The target is ribosome maturation factor RimP from Bacteroidia, or possibly one domain of it: MIDKEKVLSIVNEELEGSDLFLVDLKIGKDNKISVYIDGDNGVLIQNCIDLSRKIEGNFDREVEDFELSVFSSGVGEPLVNARQYKKNIGRNISIITNDDQTIKGELISVDDDKVVVREIPKKKKDSPVEMEIASTNIKEGKIIIIF

The starting design is a 94-residue minibinder: SLYVKVFKKLVEEEFGNNITIDDDGYVVFDVKDGNDELLKALKKLDELIDEYFEDEEDEEEKEMKKAFKRLVKSAIEKVKKNPNPDFFVKRLAR

Co-folded model of the target and the binder:
Amino acid sequence: MIDKEKVLSIVNEELEGSDLFLVDLKIGKDNKISVYIDGDNGVLIQNCIDLSRKIEGNFDREVEDFELSVFSSGVGEPLVNARQYKKNIGRNISIITNDDQTIKGELISVDDDKVVVREIPKKKKDSPVEMEIASTNIKEGKIIIIF
Amino acid sequence: SLYVKVFKKLVEEEFGNNITIDDDGYVVFDVKDGNDELLKALKKLDELIDEYFEDEEDEEEKEMKKAFKRLVKSAIEKVKKNPNPDFFVKRLAR
């Protein structure tokens, strides 16, 4: 079985000192490893190849059978830290609160304890409203595309 | 390796905008045209693999086909489960 803490250590070592960071690490019971990374200035294909090579090199496939996928984070993935929220100021976001209310609109600002979203009016005649959402009240936030 | 050389040949002419492989077997799946377009490309590649190996093959060719099909099937699953990542990388396993 693949040890999640070992994979996490390998990833942290590879990303240390760069503007890249781990977003999520999933290891299924079937040893399907999914690694999601993001970067303050984006993610290059070579970044994902280099990380894939680092992880592969720390396991012996004759001992462990596994499948590895390394993703750049994209539109529609949940944001998991303030770093991701801050890089996305000015983009459209969908936030689900802890009481399962959905707020959609432009992400205006992010600070340590809240985000501000300019909500899309539910009725065409209404004006946009800026909503403050406490970080502790965010169940899930995702960048969305509104056409 | 032989697996990498054959896979590269299969993808380079018709799929090279979305699917590439390096000499060490790392396959890049580029989602630049959206999940639906990559999914269409993967399904076409799956069919091409079947056509390429359609005759009776020796054991090595059968194992190669299995490795290619496993990679493509896994990529299809990842495309279906994830909203539009910019790209993802998998290694062609033996």

The site on the target includes a strand running from Glu67 to Ser72, the loop after it, and a neighboring helix bearing Ile45, Cys48, Ile49 and Arg53. The binder meets it with its second and third strands, its third helix and nearby loops. Every structure and outcome here is computed, and none is measured.

Imagine a mutant that differs from the starting design only by Ser74 to Pro. How does its affinity compare?

Result: Far lower predicted affinity. Ser74, in the binder's third helix, hydrogen-bonds to the target's Glu67, and the mutant has no reliable bound structure. Proline lacks both the hydroxyl and the backbone NH that a helix uses, so the damage may reach beyond the lost bond to the helix itself.

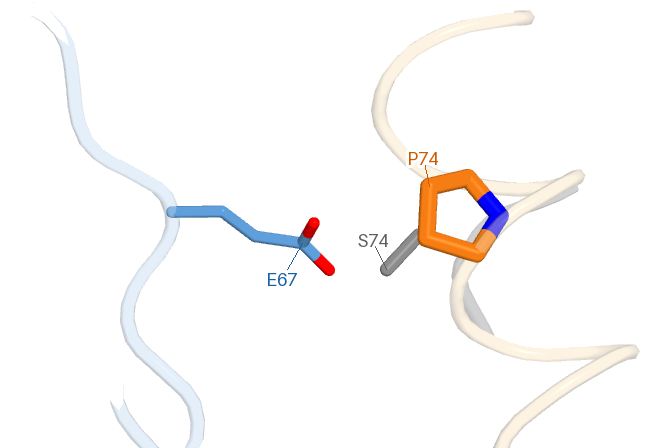
Ser74 to Pro beside the target's Glu67, with the old side chain in gray, the new one in orange and target residues in blue. Only one of the repeated predictions is pictured each time, with dashes for its possible hydrogen bonds; the text follows the consensus of the predictions, so the two can differ.

What is the verdict on Asp30 to Gln: a help, a hindrance or neither?

Result: A help to predicted binding. Asp30, on the binder's second strand, has no lasting contact with the target, whereas glutamine rests against the target's Ile45. A longer, uncharged side chain plausibly suits this greasy neighbor better. The mutant becomes the running best.

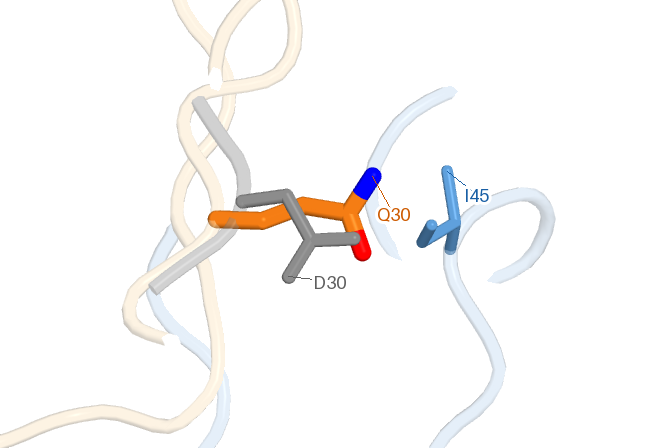
Asp30 to Gln, with the target's Ile45.

With its Glu56 changed to Leu, does the binder hold on more firmly?

Result: No, about as firmly as before in the prediction. Neither side chain at this loop position keeps in touch with the target, so the running best stands.

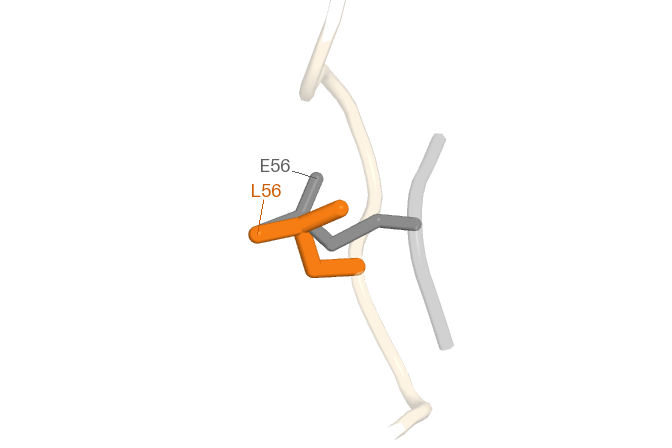
Glu56 to Leu in the binder, with no target residue close enough to draw.

Suppose the only replacement is Lys78 to Asn. What happens to affinity?

Result: Predicted affinity is roughly unchanged. Lys78, in the third helix, hydrogen-bonds to the target's Ser34 and lies against its Phe71. Asparagine keeps the Phe71 contact and bonds to Ser69 instead, while the binder's Asp86 settles against the target's Gly74. It looks like an even trade, and it is not kept.

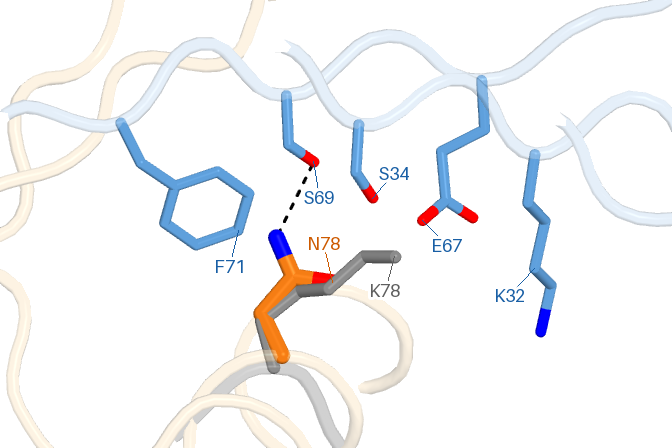
Lys78 to Asn, with the target's Lys32, Ser34, Glu67, Ser69 and Phe71.

Does Val89 to Gln help, hinder or do neither?

Result: A large hindrance to predicted binding. Val89, on the binder's third strand, pairs its backbone with the target's Val70 and tucks its side chain against Cys48 and Ile49. With glutamine, no dependable complex emerges. A long polar side chain probably fits badly where a compact hydrophobic one was buried.

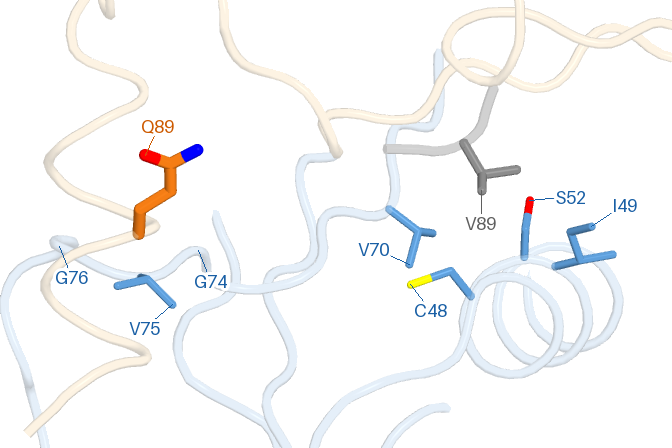
Val89 to Gln, laid onto the earlier design's pose, with target residues including Cys48, Ile49 and Val70.

Would Phe87 to Ala give a firmer hold?

Result: No, a much weaker one is predicted. Phe87, also on the third strand, nestles among the target's Val43, Leu44, Ile45, Cys48 and Ser72, and its backbone bonds to Ser72. The mutant cannot be placed on the target with confidence. Alanine could still make the backbone bonds, which points to the missing ring as the problem.

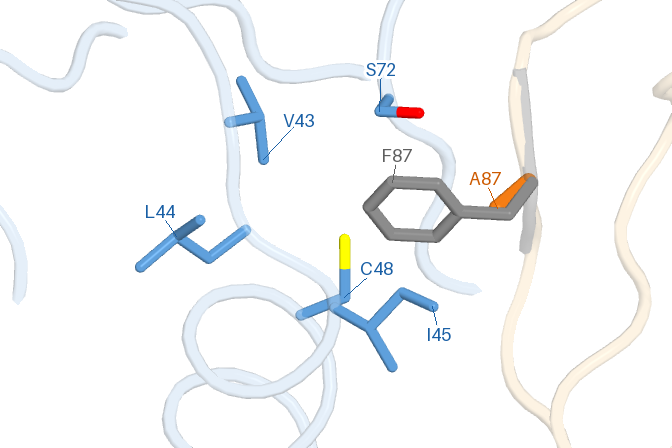
Phe87 to Ala, with the target's Val43, Leu44, Ile45, Cys48 and Ser72.

How does a mutant with Pro83 to Lys compare with the running best?

Result: Its computed affinity is comparable. This loop proline only grazes the target's Glu77, and so does lysine. The opposite charges form no salt bridge, and the replacement is dropped.

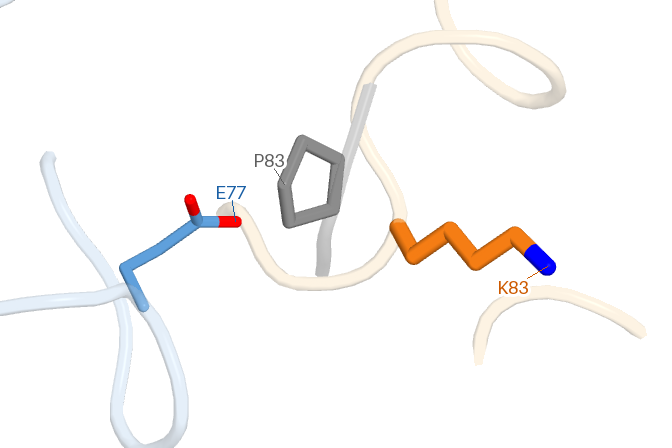
Pro83 to Lys, with the target's Glu77.

Is Ala93 to Val a help, a hindrance or neither?

Result: A help, in the model. Ala93, in the binder's tail, makes no consistent contact, but valine reaches the target's Arg61. Arginine has a hydrocarbon stem as well as a charged tip, and the larger side chain may take advantage of it. This is the new running best.

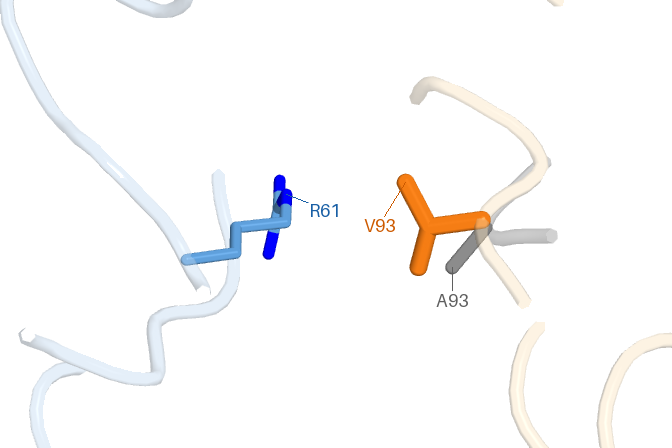
Ala93 to Val, with the target's Arg61.

Does Asp86 to Gly tighten the grip?

Result: No, the predicted grip is about the same. Asp86, at the start of the third strand, brushes the target from Ser72 to Val75, and glycine still skims Ser72 and Gly74. The binder's Val28 also loses its contact with the target's Ile49. The aspartate side chain seems to contribute little, and the running best stays.

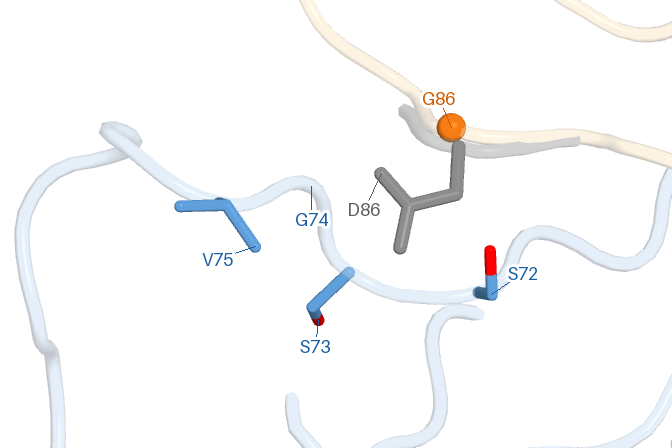
Asp86 to Gly, with the target's Ser72, Ser73, Gly74 and Val75.

Picture the running best with Phe88 to Asn. Where does its affinity land?

Result: Far lower, by prediction. Phe88, on the third strand, lies against the target's Phe71, and the mutant finds no convincing way to dock. Small, polar asparagine presumably cannot replace the broad nonpolar contact between aromatic rings.

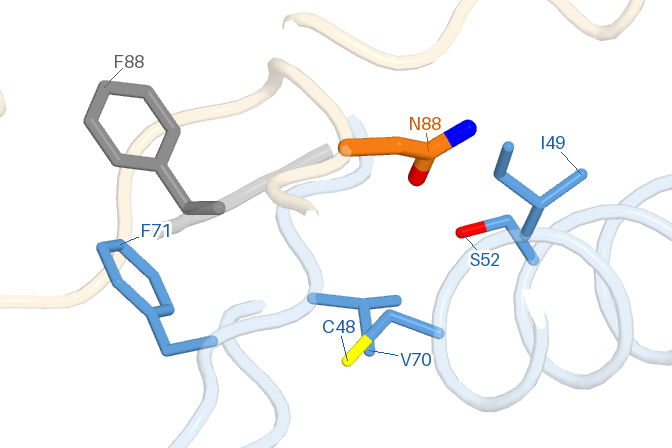
Phe88 to Asn, laid onto the earlier design's pose, with target residues including Val70 and Phe71.

What is the verdict on Val28 to Ser, Lys78 to Tyr and Asp86 to Tyr together?

Result: A hindrance to predicted binding. Val28, on the second strand, covers the target's Ile45 and Ile49, which serine hardly reaches. Tyr78 still leans on Ser69 and Phe71, but gives up the lysine's hydrogen bond to Ser34 and the salt bridge it makes to Glu67 in the running best. Tyr86, like the aspartate, only brushes the target.

Elsewhere, the binder's Arg91 gains a salt bridge to the target's Glu56, and its Glu77 no longer crowds the like-charged Glu67. Its Asn82 and Asn84, however, lose their contacts with the target's Phe71 and Glu77, respectively. Lost hydrophobic cover and lost polar bonds could both matter, so no single replacement can be blamed, and none is kept.

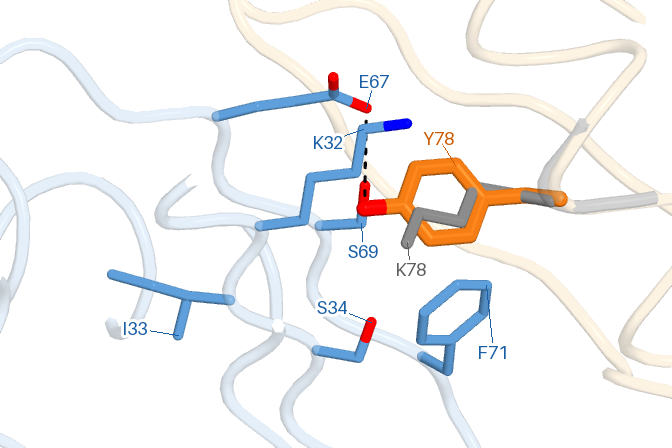
Lys78 to Tyr, with target residues including Ser34, Glu67, Ser69 and Phe71.

Would the binder hold more firmly with Lys81 to Glu?

Result: No, the modelled hold is much the same. Neither residue at this spot in the third helix engages the target. The binder's Asn84 loses its backbone hydrogen bond to the target's Glu77 at no evident cost, and the running best is unchanged.

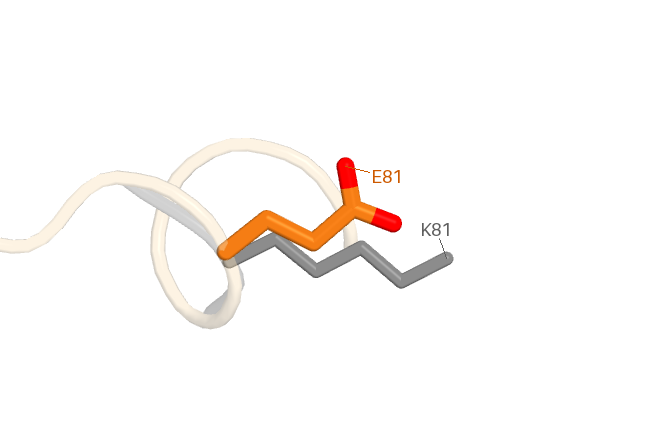
Lys81 to Glu, with no target residue near enough to show.

Now imagine Lys78 to Asn, Asp86 to Gly and Lys90 to Met in one mutant. How does affinity compare?

Result: Higher predicted affinity. Asn78 again bonds to the target's Ser69 and touches Phe71, giving up the links to Ser34 and Glu67, while Gly86 stays in light contact. On the third strand, Lys90 has a salt bridge to the target's Glu67 and hydrogen bonds to Ser69 and the backbone of Leu68. Methionine simply lies across Glu67 and Ser69.

The binder's Arg91 also gains its salt bridge to the target's Glu56, its Glu77 stops crowding Glu67, and its Asn84 loses the bond to the target's Glu77. Polar bonds must repay the cost of shedding water, so nonpolar packing may be the better bargain here. Still, although the first two replacements were neutral alone, Met90 is not tested separately, and the credit goes to the combination. All three enter the running best.

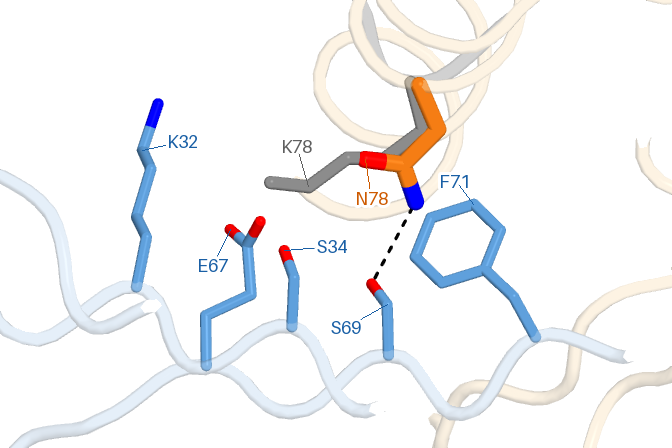
Lys78 to Asn in the combined mutant, with target residues including Ser34, Glu67, Ser69 and Phe71.

Does changing the binder's Glu77 to Ser help or hinder?

Result: Neither, really, in the prediction. This third-helix glutamate forms a salt bridge with the target's Lys32, and serine makes no lasting contact. The bridge may be worth little because water competes for both charges. Glutamate stays.

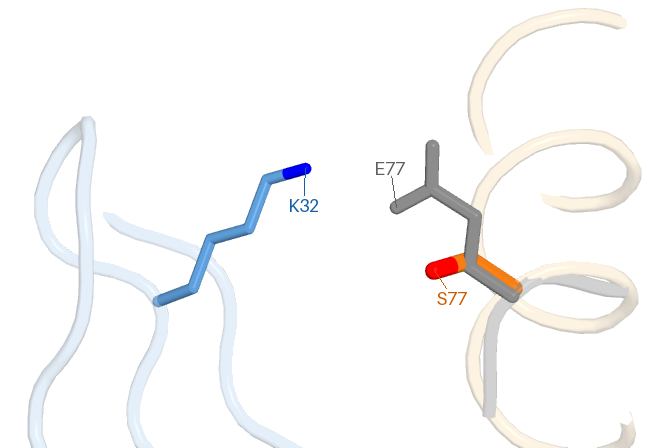
Glu77 to Ser in the binder, with the target's Lys32.

Does Ala67 to Ser make the binder cling more firmly?

Result: No, it is expected to cling about as before. Both residues sit in the third helix without a regular contact on the target, and alanine stays.

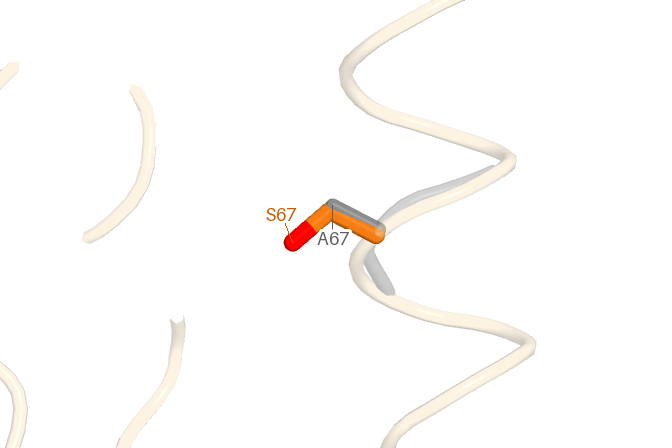
Ala67 to Ser in the binder, with no target residue within drawing range.

Take a mutant that differs only by Tyr26 to Asp. How does its affinity compare?

Result: Comparable, as computed. Tyr26, on the second strand, spreads over the target's Ile49, Ser52 and Arg53. Aspartate keeps the Ile49 contact and forms a salt bridge with Arg53, as does the binder's Asp22. Meanwhile, the binder's Arg91 loses its bridge to the target's Glu56 and ends up near the like-charged Arg53. Gains and losses appear to cancel, and tyrosine remains.

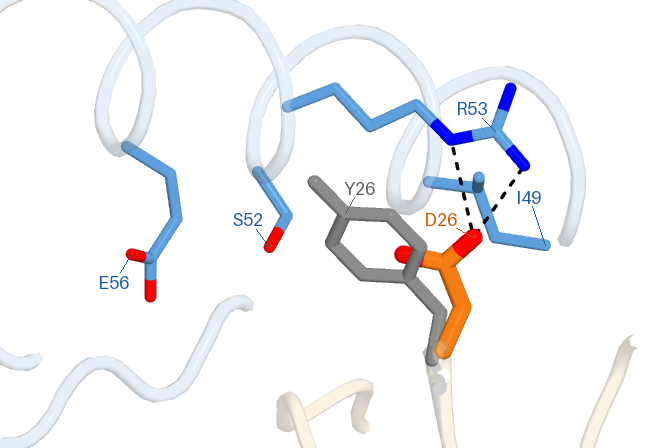
Tyr26 to Asp, with the target's Ile49, Ser52, Arg53 and Glu56.

Are Phe87 to Asn, Val89 to Thr and Met90 to Phe together a help, a hindrance or neither?

Result: A large hindrance to predicted binding. Asn87 keeps the backbone bonds to the target's Ser72 but loses all the ring's packing. Thr89 keeps Val70 and Cys48 and adds hydrogen bonds, yet lets go of Ile49. Phe90 covers the target's Glu67 and Ser69, as methionine does, plus Leu68.

The binder's Gly86 gains a backbone bond to Ser72 and its Asp22 a bridge to Arg53, while its Asn82 leaves Phe71 and its Arg91 leaves Glu56. The replacements cannot be separated, but the result fits the earlier mutants at 87 and 89: strand pairing seems insufficient without hydrophobic packing. None is kept.

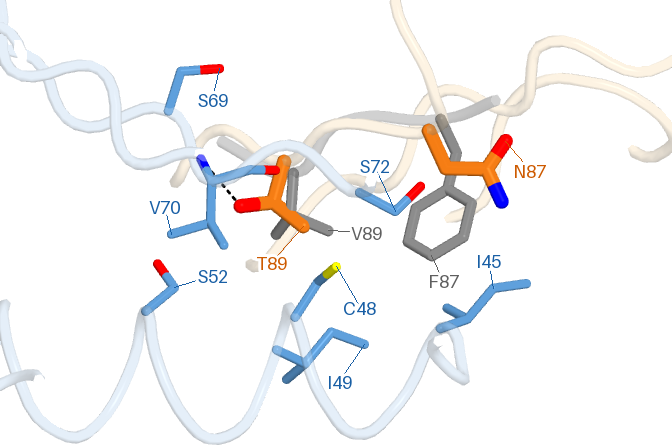
Phe87 to Asn and Val89 to Thr, with target residues including Ile45, Cys48, Ile49, Val70 and Ser72.

The best design overall carries Asp30 to Gln, Lys78 to Asn, Asp86 to Gly, Lys90 to Met and Ala93 to Val. It has a confidently modelled interface and is predicted to bind far better than the starting design: SLYVKVFKKLVEEEFGNNITIDDDGYVVFQVKDGNDELLKALKKLDELIDEYFEDEEDEEEKEMKKAFKRLVKSAIENVKKNPNPGFFVMRLVR

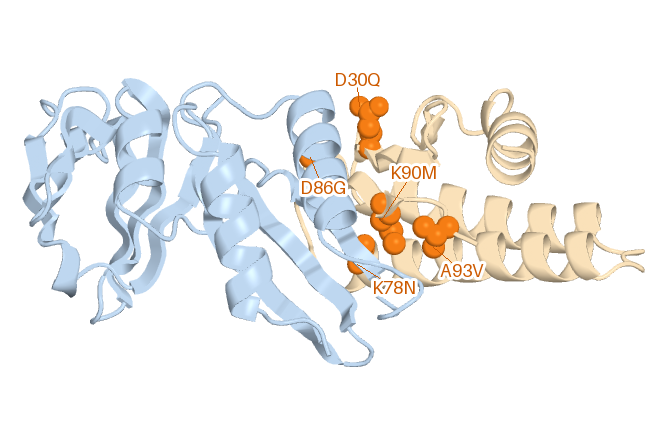
The whole final complex, with the target in pale blue, the binder in pale orange and side chains that differ from the start as orange spheres.

So what does this target want? The predictions favor a binder strand that pairs with the target's Val70 and Ser72 and carries hydrophobic side chains on both faces. That means a large ring at 87 for the pocket around Val43, Ile45 and Cys48, a compact nonpolar residue at 89 for Cys48 and Ile49, and an aromatic at 88 for Phe71.

Around that core, they favor uncharged packing: Gln30 on the target's Ile45, Val93 on its Arg61 and, as a group, Met90 with Asn78 and Gly86. Val28 is worth keeping, though its role is not isolated. The binder's salt bridge to Lys32 looks optional, position 26 accepts either a ring or an acid beside Arg53, and the replacements tried at binder positions 56, 67, 81 and 83 make little difference. What the predictions warn against is proline in place of Ser74 in the helix, and trading the hydrophobic side chains at 87 to 89 for tiny or polar ones.